Design review of a minibinder against a Streptomyces SUKH-3 domain-containing protein

A loop tryptophan, flanked by a phenylalanine and two glutamates, is the most distinctive residue of this site on a SUKH-3 domain-containing protein from an unclassified Streptomyces.

The target sequence, possibly one domain of the protein: MTGPWRRSREWVDARFTEGGWYPGRDIGEAALARLAGPMTAAYREDGRYGMELFPAAAAFLREHAEVALRLGARPSDRLVFSPHLVHRSAAAAAAELARGLGRRVFTIGYDADEGAVFYIDEDGRFFYEFWEELHFVGGDKYEAFGGPVFGGPDAEDFYTAAPAPR

The starting 69-residue minibinder: RRILYRFLHRLIQEPPERREIRLPDGTILILTDAKGNIFILVFKDGYVTIVRFKPNGEVKVRTYRLPPQ

Predicted structure:
């Protein structure tokens, strides 16, 4: 990723930490199954896209499931990594994305305010869908959530933009 | 609101056909994108309502609250 702007790893980690994340977090197999199960079932019912919880999605969700990433000042301005709360219709969007990419994808969460649905693919790349448009966000967690879309210049306003050590 | 604003910004900058209707209490933008979708954006009372008509006739409508200016 060669975007004109990006945040440090530490910045991204701080934002995730505010949402409940910590280094080494692992919710365990039972919780992973519970949180990923409804979407896996939705994929099977759609039928166009055989779905297993592939390693990149499983790893991301074990560490980040139910973390809420703050995107703005209002409580509803959050990206929530709760795939079990995403509407079943996301399976159809995932099938289209997977077809276009040539890679499997898995639904990882949603923007609670704007309703965009987020996905990770087999290579750990992040995407969102908004108004049936699919958008690449980043090649890993840090590019995605520290890059221009979510770490842009106005992101500080969401995290109490009191004078940052500068 | 980053996703919404990026979407609106891209949509408004698309070159095809655009019409603007100013009202005493709001603004309506009518836009056609390169795929033939027609968007009607109604800005009123601190909200934007987006209506999208696809070439195949499907319609989607969503309303979003805008931050105070």
């Amino acid at each position: 990723m060669t975007g004109p702007w990006r945040r440090s790893r530490e910045w991204v980690d701080a934002r995730f930490t505010e949402g409940g994340w910590y280094p080494g977090r692992d919710i365990g197999e039972a919780a992973l199954a519970r949180l990923a199960g409804p979407m896996t079932a939705a994929y099977r019912e759609d039928g166009r896209y055989g779905m297993e919880l592939f390693p990149a999605a499983a790893a991301f969700l074990r560490e980040h499931a139910e973390v809420a990433l703050r995107l703005g000042a209002r409580p509803s301005d959050r990206l929530v990594f709760s795939p079990h709360l995403v509407h079943r219709s996301a399976a159809a969007a995932a099938a289209e994305l997977a077809r276009g990419l040539g890679r499997r994808v898995f639904t990882i969460g949603y923007d609670a305010d704007e309703g965009a649905v987020f996905y990770i693919d087999e290579d750990g790349r992040f995407f969102y869908e908004f108004w049936e448009e699919l958008h690449f966000v980043g090649g890993d967690k840090y590019e995605a959530f520290g890059g221009p879309v979510f770490g842009g210049p106005d992101a500080e306003d969401f995290y109490t933009a009191a004078p940052a050590p500068r | 609101r980053r996703i919404l604003y990026r979407f609106l910004h891209r949509l408004i900058q698309e070159p095809p056909e655009r019409r603007e209707i100013r009202l005493p209490d709001g603004t309506i933008l009518i836009l056609t994108d390169a795929k033939g979708n027609i968007f009607i954006l109604v800005f009123k009372d601190g909200y934007v309502t987006i209506v999208r008509f696809k070439p195949n006739g499907e319609v989607k409508v969503r309303t979003y609250r805008l931050p105070p200016q």

All structures and outcomes here are computed, and none is confirmed by experiment.

At the start, the binder's first helix sets I3 among target A116, F118, Y128, F130 and F150, while its fourth and fifth strands meet the tryptophan, W131. Each design modifies the incumbent, the best design so far.

The first design, R6Q with F7D, is predicted to bind far less tightly than the incumbent. In the binder's helix, R6 rests on target V149 and F7 on target F130, W131 and E133. The variant cannot be placed reliably. Swapping a ring for a carboxylate beside E133 is a plausible cause, though neither change is isolated.

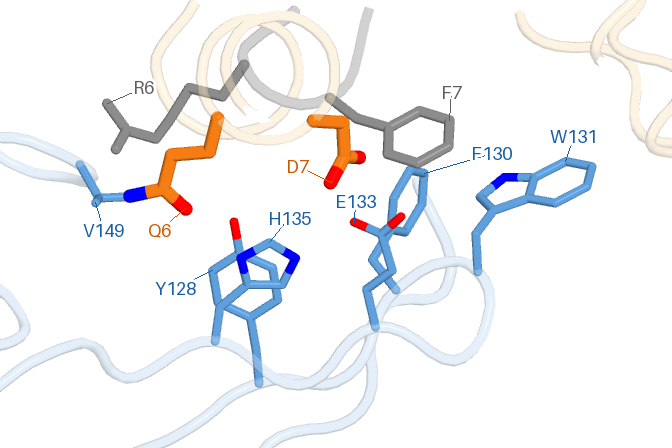
F7D and R6Q laid onto the earlier pose, with old side chains gray, new ones orange, and target residues including F130, W131 and V149 blue. Only one of the repeated predictions is pictured each time, with dashes for its possible hydrogen bonds; the text follows the consensus of the predictions, so the two can differ.

Under R2E and I3L, predicted binding is impaired. Binder R2 hydrogen-bonds to the target's F150 backbone and lies against F150 and A155, whereas glutamate only grazes the target in a shifted pose. Leucine keeps target F118, Y128 and F150 but loses A116 and F130, suggesting that shape matters in this pocket.

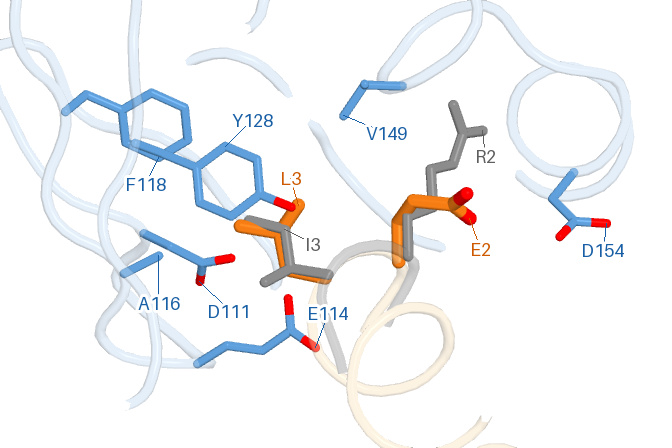
I3L and R2E near target A116, F118, Y128 and V149.

The binder with R2Y and L4Y is expected to bind far less avidly. Binder L4 normally touches target F130 and bonds through its backbone to target E114. Neither tyrosine finds a lasting contact, the binder shifts, and its R6 leaves target V149.

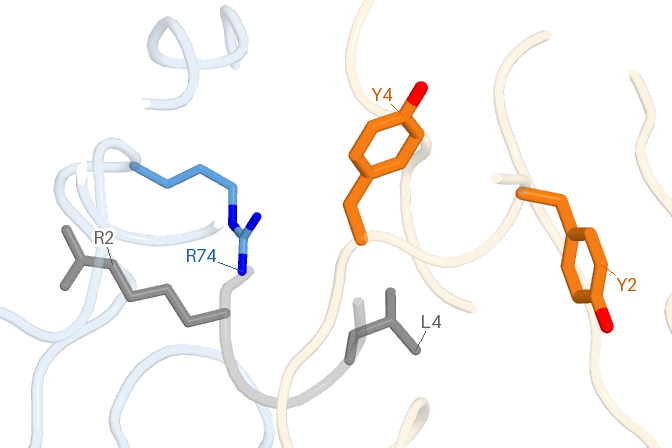
R2Y and L4Y near target R74, with the old binder laid onto the new pose.

The I50M and R52W variant may well bind far less tightly, according to the prediction. Both original strand residues touch target W131, and R52 also forms a salt bridge with target E132. No dependable pose emerges, perhaps because of added bulk and lost charge.

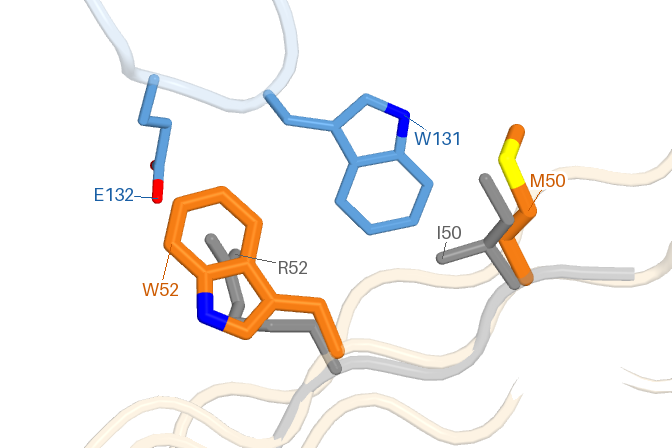
R52W and I50M laid onto the earlier pose beside target W131 and E132.

Under R1M and K60M, predicted binding is improved. Binder R1 pairs with target D113 but sits near the like-charged target R74. Methionine instead lies against target R74 and E114, with backbone hydrogen bonds to D77 and E114. On the fifth strand, M60 keeps target W131 and adds E132, while binder R52 gains a bond to the W131 backbone. Relieved repulsion and better packing may both contribute. Both changes carry forward.

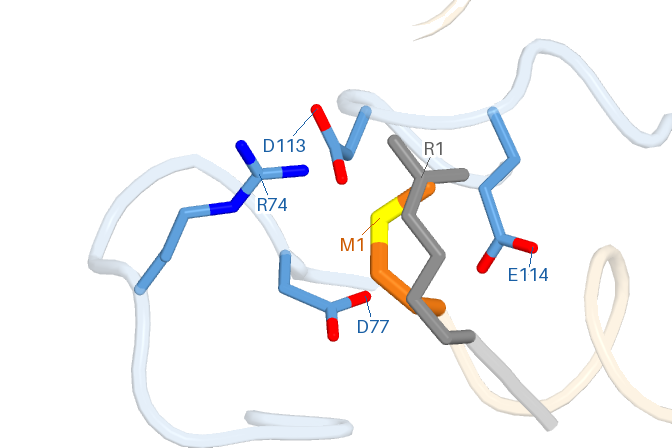
R1M among target R74, D77, D113 and E114.

With M1A, R2G and I50T, the binder is expected to bind far less avidly than the new incumbent. The changes trim side chains that meet target E114, F150 and W131 respectively, and the pose becomes uncertain. Glycine may also loosen the start of the helix.

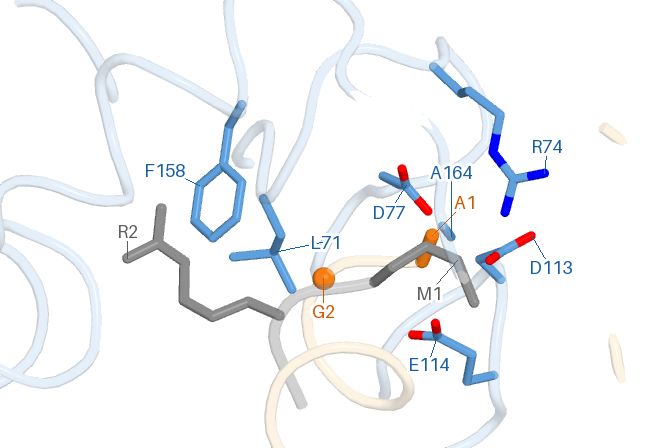
R2G and M1A near target R74, D77, E114 and F158.

The P16E, R52K and Q69N variant is predicted to bind more tightly. Binder K52 keeps arginine's contacts with target W131 and E132, position 16 stays off the interface, and terminal N69 only brushes target Y159 and T160. Elsewhere, binder K54 settles against E132 and binder R62 bonds to the target's E114 backbone, although binder E58 nears the like-charged E132. The contacts single out no cause. All three changes carry forward.

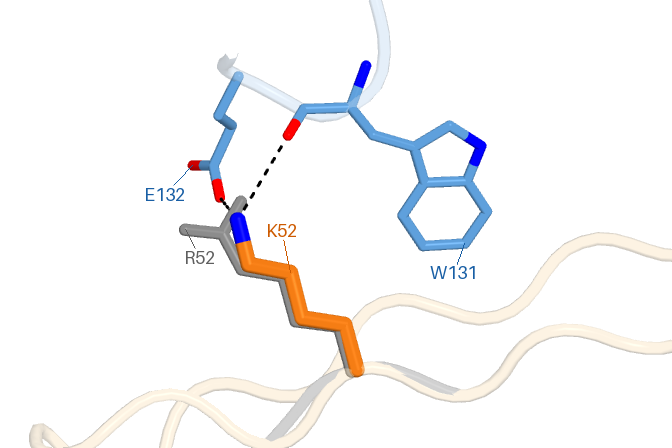
R52K beside target W131 and E132.

Under R10V and K54W, modelled binding is greatly impaired. Binder R10 loses its salt bridge to target E133, and W54 touches target E132 without lysine's charge pairing. The pose moves, and binder K52 switches from E132 to E133. This acidic pair appears to favor several positive partners.

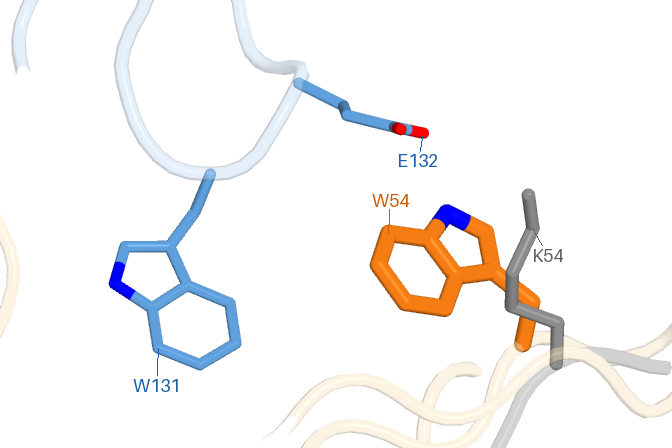
K54W beside target W131 and E132.

The binder with I3T, L4D and K52Y is expected to bind far less avidly, and its placement is unreliable. Polar groups replace the helix's hydrophobic contacts with target F130 and the pocket, aspartate may repel target E114, and tyrosine cannot reproduce the salt bridge to target E132.

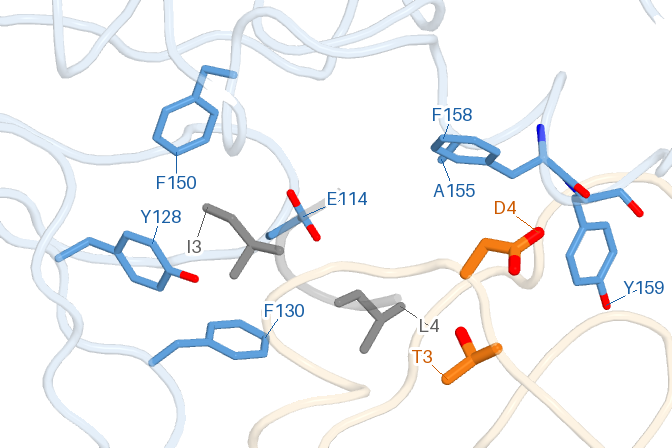
I3T and L4D laid onto the earlier pose near target E114, Y128, F130 and F150.

The R2V, I3V and Y64E variant may well bind far less tightly, as modelled, and has no trustworthy pose. The valines shorten side chains that meet target F150. Binder Y64 lies against target E114 and F130 and hydrogen-bonds to W131, a setting probably ill suited to another acid.

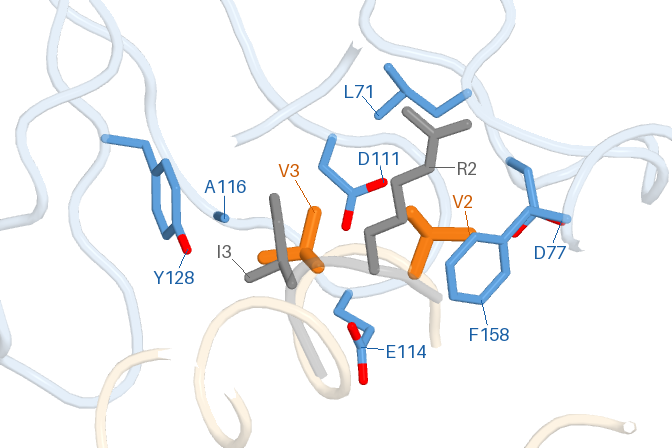
I3V and R2V near target E114, A116 and Y128.

Under F7A and R65D, predicted binding is greatly impaired, with no reliable placement. Alanine removes the ring that meets target F130 and W131. Binder R65, on the fifth strand, bonds to target R74 through its backbone, which aspartate could in principle preserve, so the missing ring is the likelier cause.

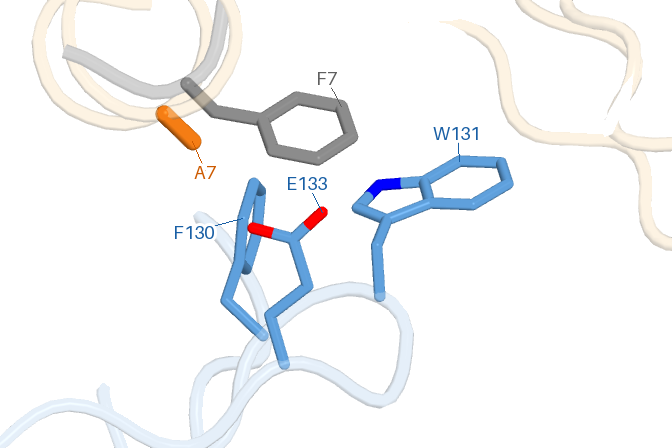
F7A laid onto the earlier pose beside target F130, W131 and E133.

With M1Q, I3Y and F7M, the binder is expected to bind far less avidly. Binder Q1 loses target D77 and only skims E114. Y3 gains a hydrogen bond to target D111 but gives up F150, as does the hydrogen bond from binder R2. M7 keeps target F130 and W131 but loses E133. The new polar contacts apparently do not repay these losses.

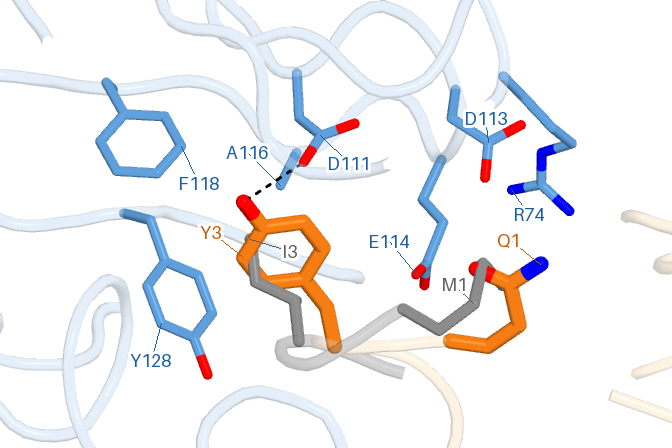
I3Y and M1Q near target D111, E114, F118 and Y128.

The K52L, R62K and L66S variant is predicted to bind far less tightly. Binder L52 and K62 still touch target W131, but the salt bridge to target E132 and the bonds to the W131 and E114 backbones disappear. Loop position 66 makes no lasting contact either way. Packing alone seems insufficient on these strands.

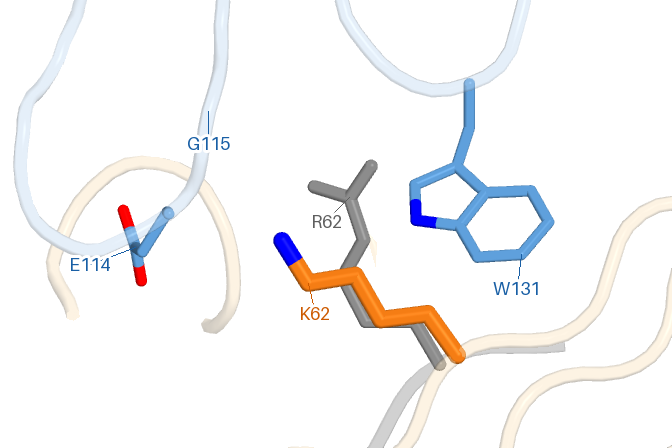
R62K near target E114, G115 and W131.

Under R6K, F7Y and R10W, computed binding is impaired. Binder K6 keeps target V149 and adds F158, while Y7 retains target F130 and W131 but not E133. W10 leans on E133 in place of a salt bridge, and a new bridge from binder K35 apparently does not compensate.

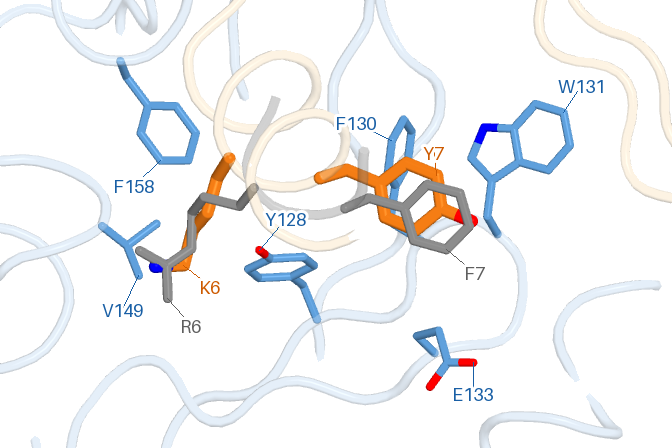
F7Y and R6K near target F130, W131, V149 and F158.

The binder with K54I, L66I and N69L is expected to bind less avidly. Binder I54 scarcely reaches target E132, and neither changed loop residue holds a contact. Losing lysine's salt bridge is the simplest explanation.

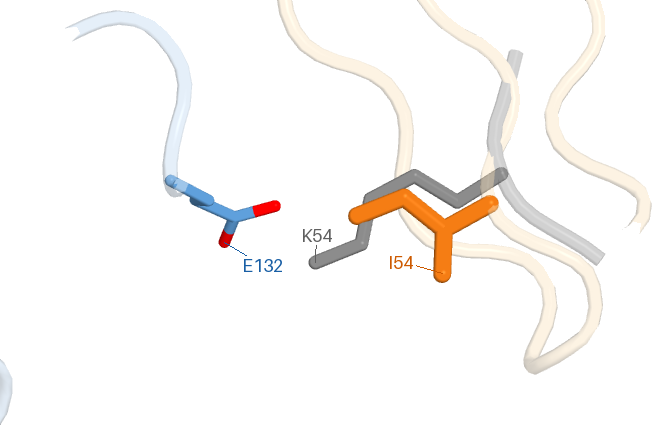
K54I beside target E132.

The R2A, Y5F and R10K variant may well bind far less tightly, as computed, and adopts another pose. Binder A2 loses target F150, residue 5 moves from target A155 and Y159 to E114, and K10 meets target V149 instead of pairing with E133.

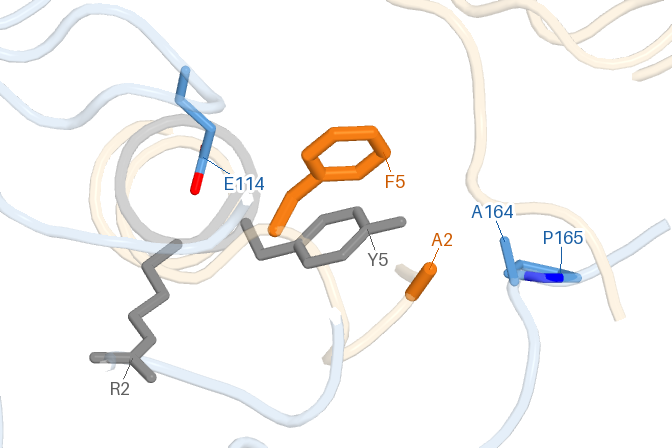
R2A and Y5F near target E114, A164 and P165, with the old binder laid onto the new pose.

Under R2F, L4K and R62L, predicted binding is greatly impaired. The binder docks differently, with F2 on target D157 and F158 instead of F150, and K4 leaving target F130 for R74 and T160. L62 keeps target W131 but cannot offer arginine's bond to the E114 backbone.

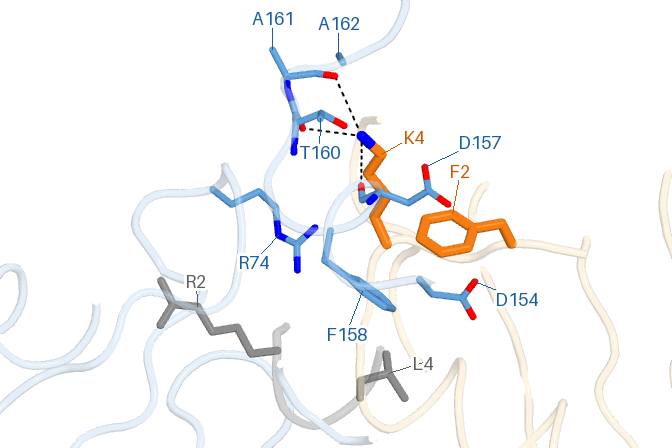
R2F and L4K near target R74, D157, F158 and T160, with the old binder laid onto the new pose.

With R2S, I50V and K54E, the binder is expected to bind far less avidly, and its pose is unresolved. Serine likely falls short of target F150, valine offers target W131 less surface, and glutamate puts a like charge where lysine pairs with target E132.

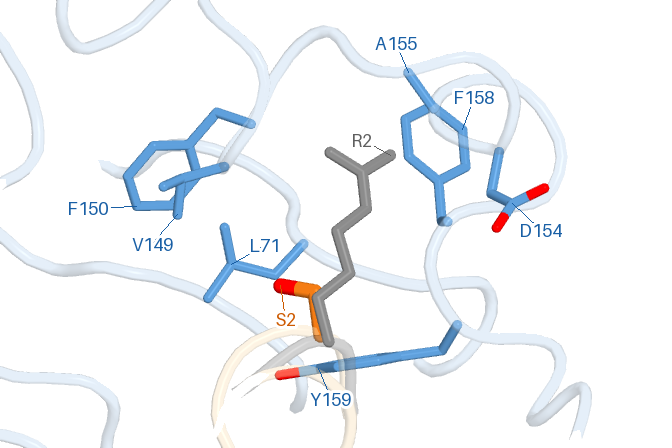
R2S near target V149, F150 and A155.

The L4F and R6K variant is predicted to bind less tightly. Binder F4 keeps target F130 and adds packing against E114, but binder R62 and Y64 lose their E114 contacts, possibly through crowding. K6 loses target V149, though it keeps that contact alongside F7Y and R10W, so context seems to matter.

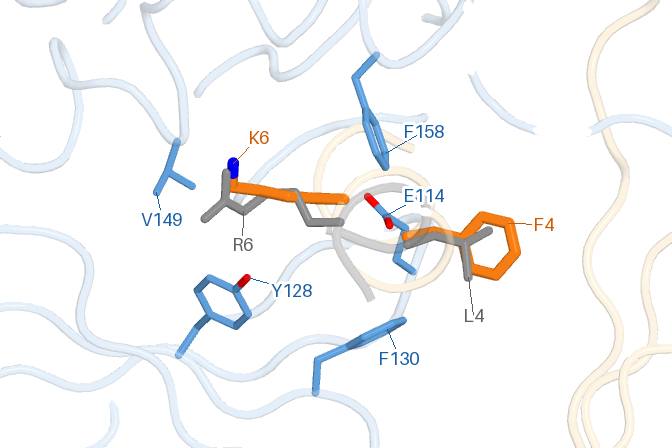
L4F and R6K near target E114, F130 and V149.

The best design carries R1M, K60M, P16E, R52K and Q69N. It is predicted to bind far better than the start, with a confidently modelled interface.

Its sequence: MRILYRFLHRLIQEPEERREIRLPDGTILILTDAKGNIFILVFKDGYVTIVKFKPNGEVMVRTYRLPPN

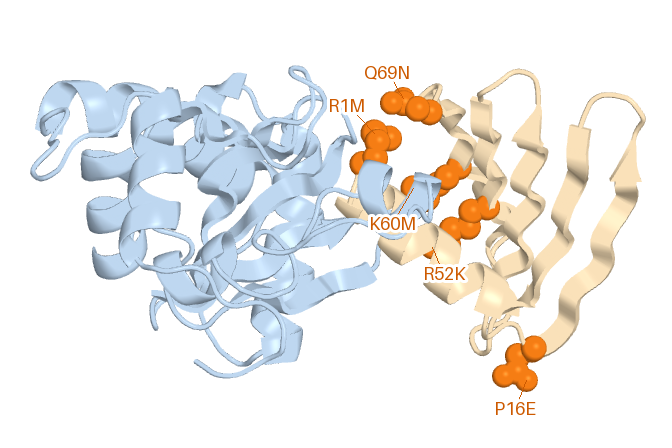
The final complex, with the target pale blue, the binder pale orange and side chains that differ from the start as orange spheres.

The predictions favor a binder that fills the hydrophobic pocket and surrounds target W131, although every design combines changes, so individual preferences remain inferences. At the binder's N-terminus, they favor uncharged M1 near target E114, R2 reaching the target's F150 backbone, and isoleucine at position 3 in the pocket. Along the helix, they favor hydrophobic L4 and F7 on target F130, Y5 on target Y159, R6 on target V149, and R10 paired with target E133.

On the binder's strands, they favor hydrophobic I50 and M60 against target W131, positive K52 and K54 beside target E132, and R62 and Y64 supplying both packing and hydrogen bonds around target E114 and W131. They weigh against replacing binder R2, reshaping I3 or F7, removing the positive partners of target E132 and E133, and placing acids at binder positions 2, 4, 7, 54 or 64.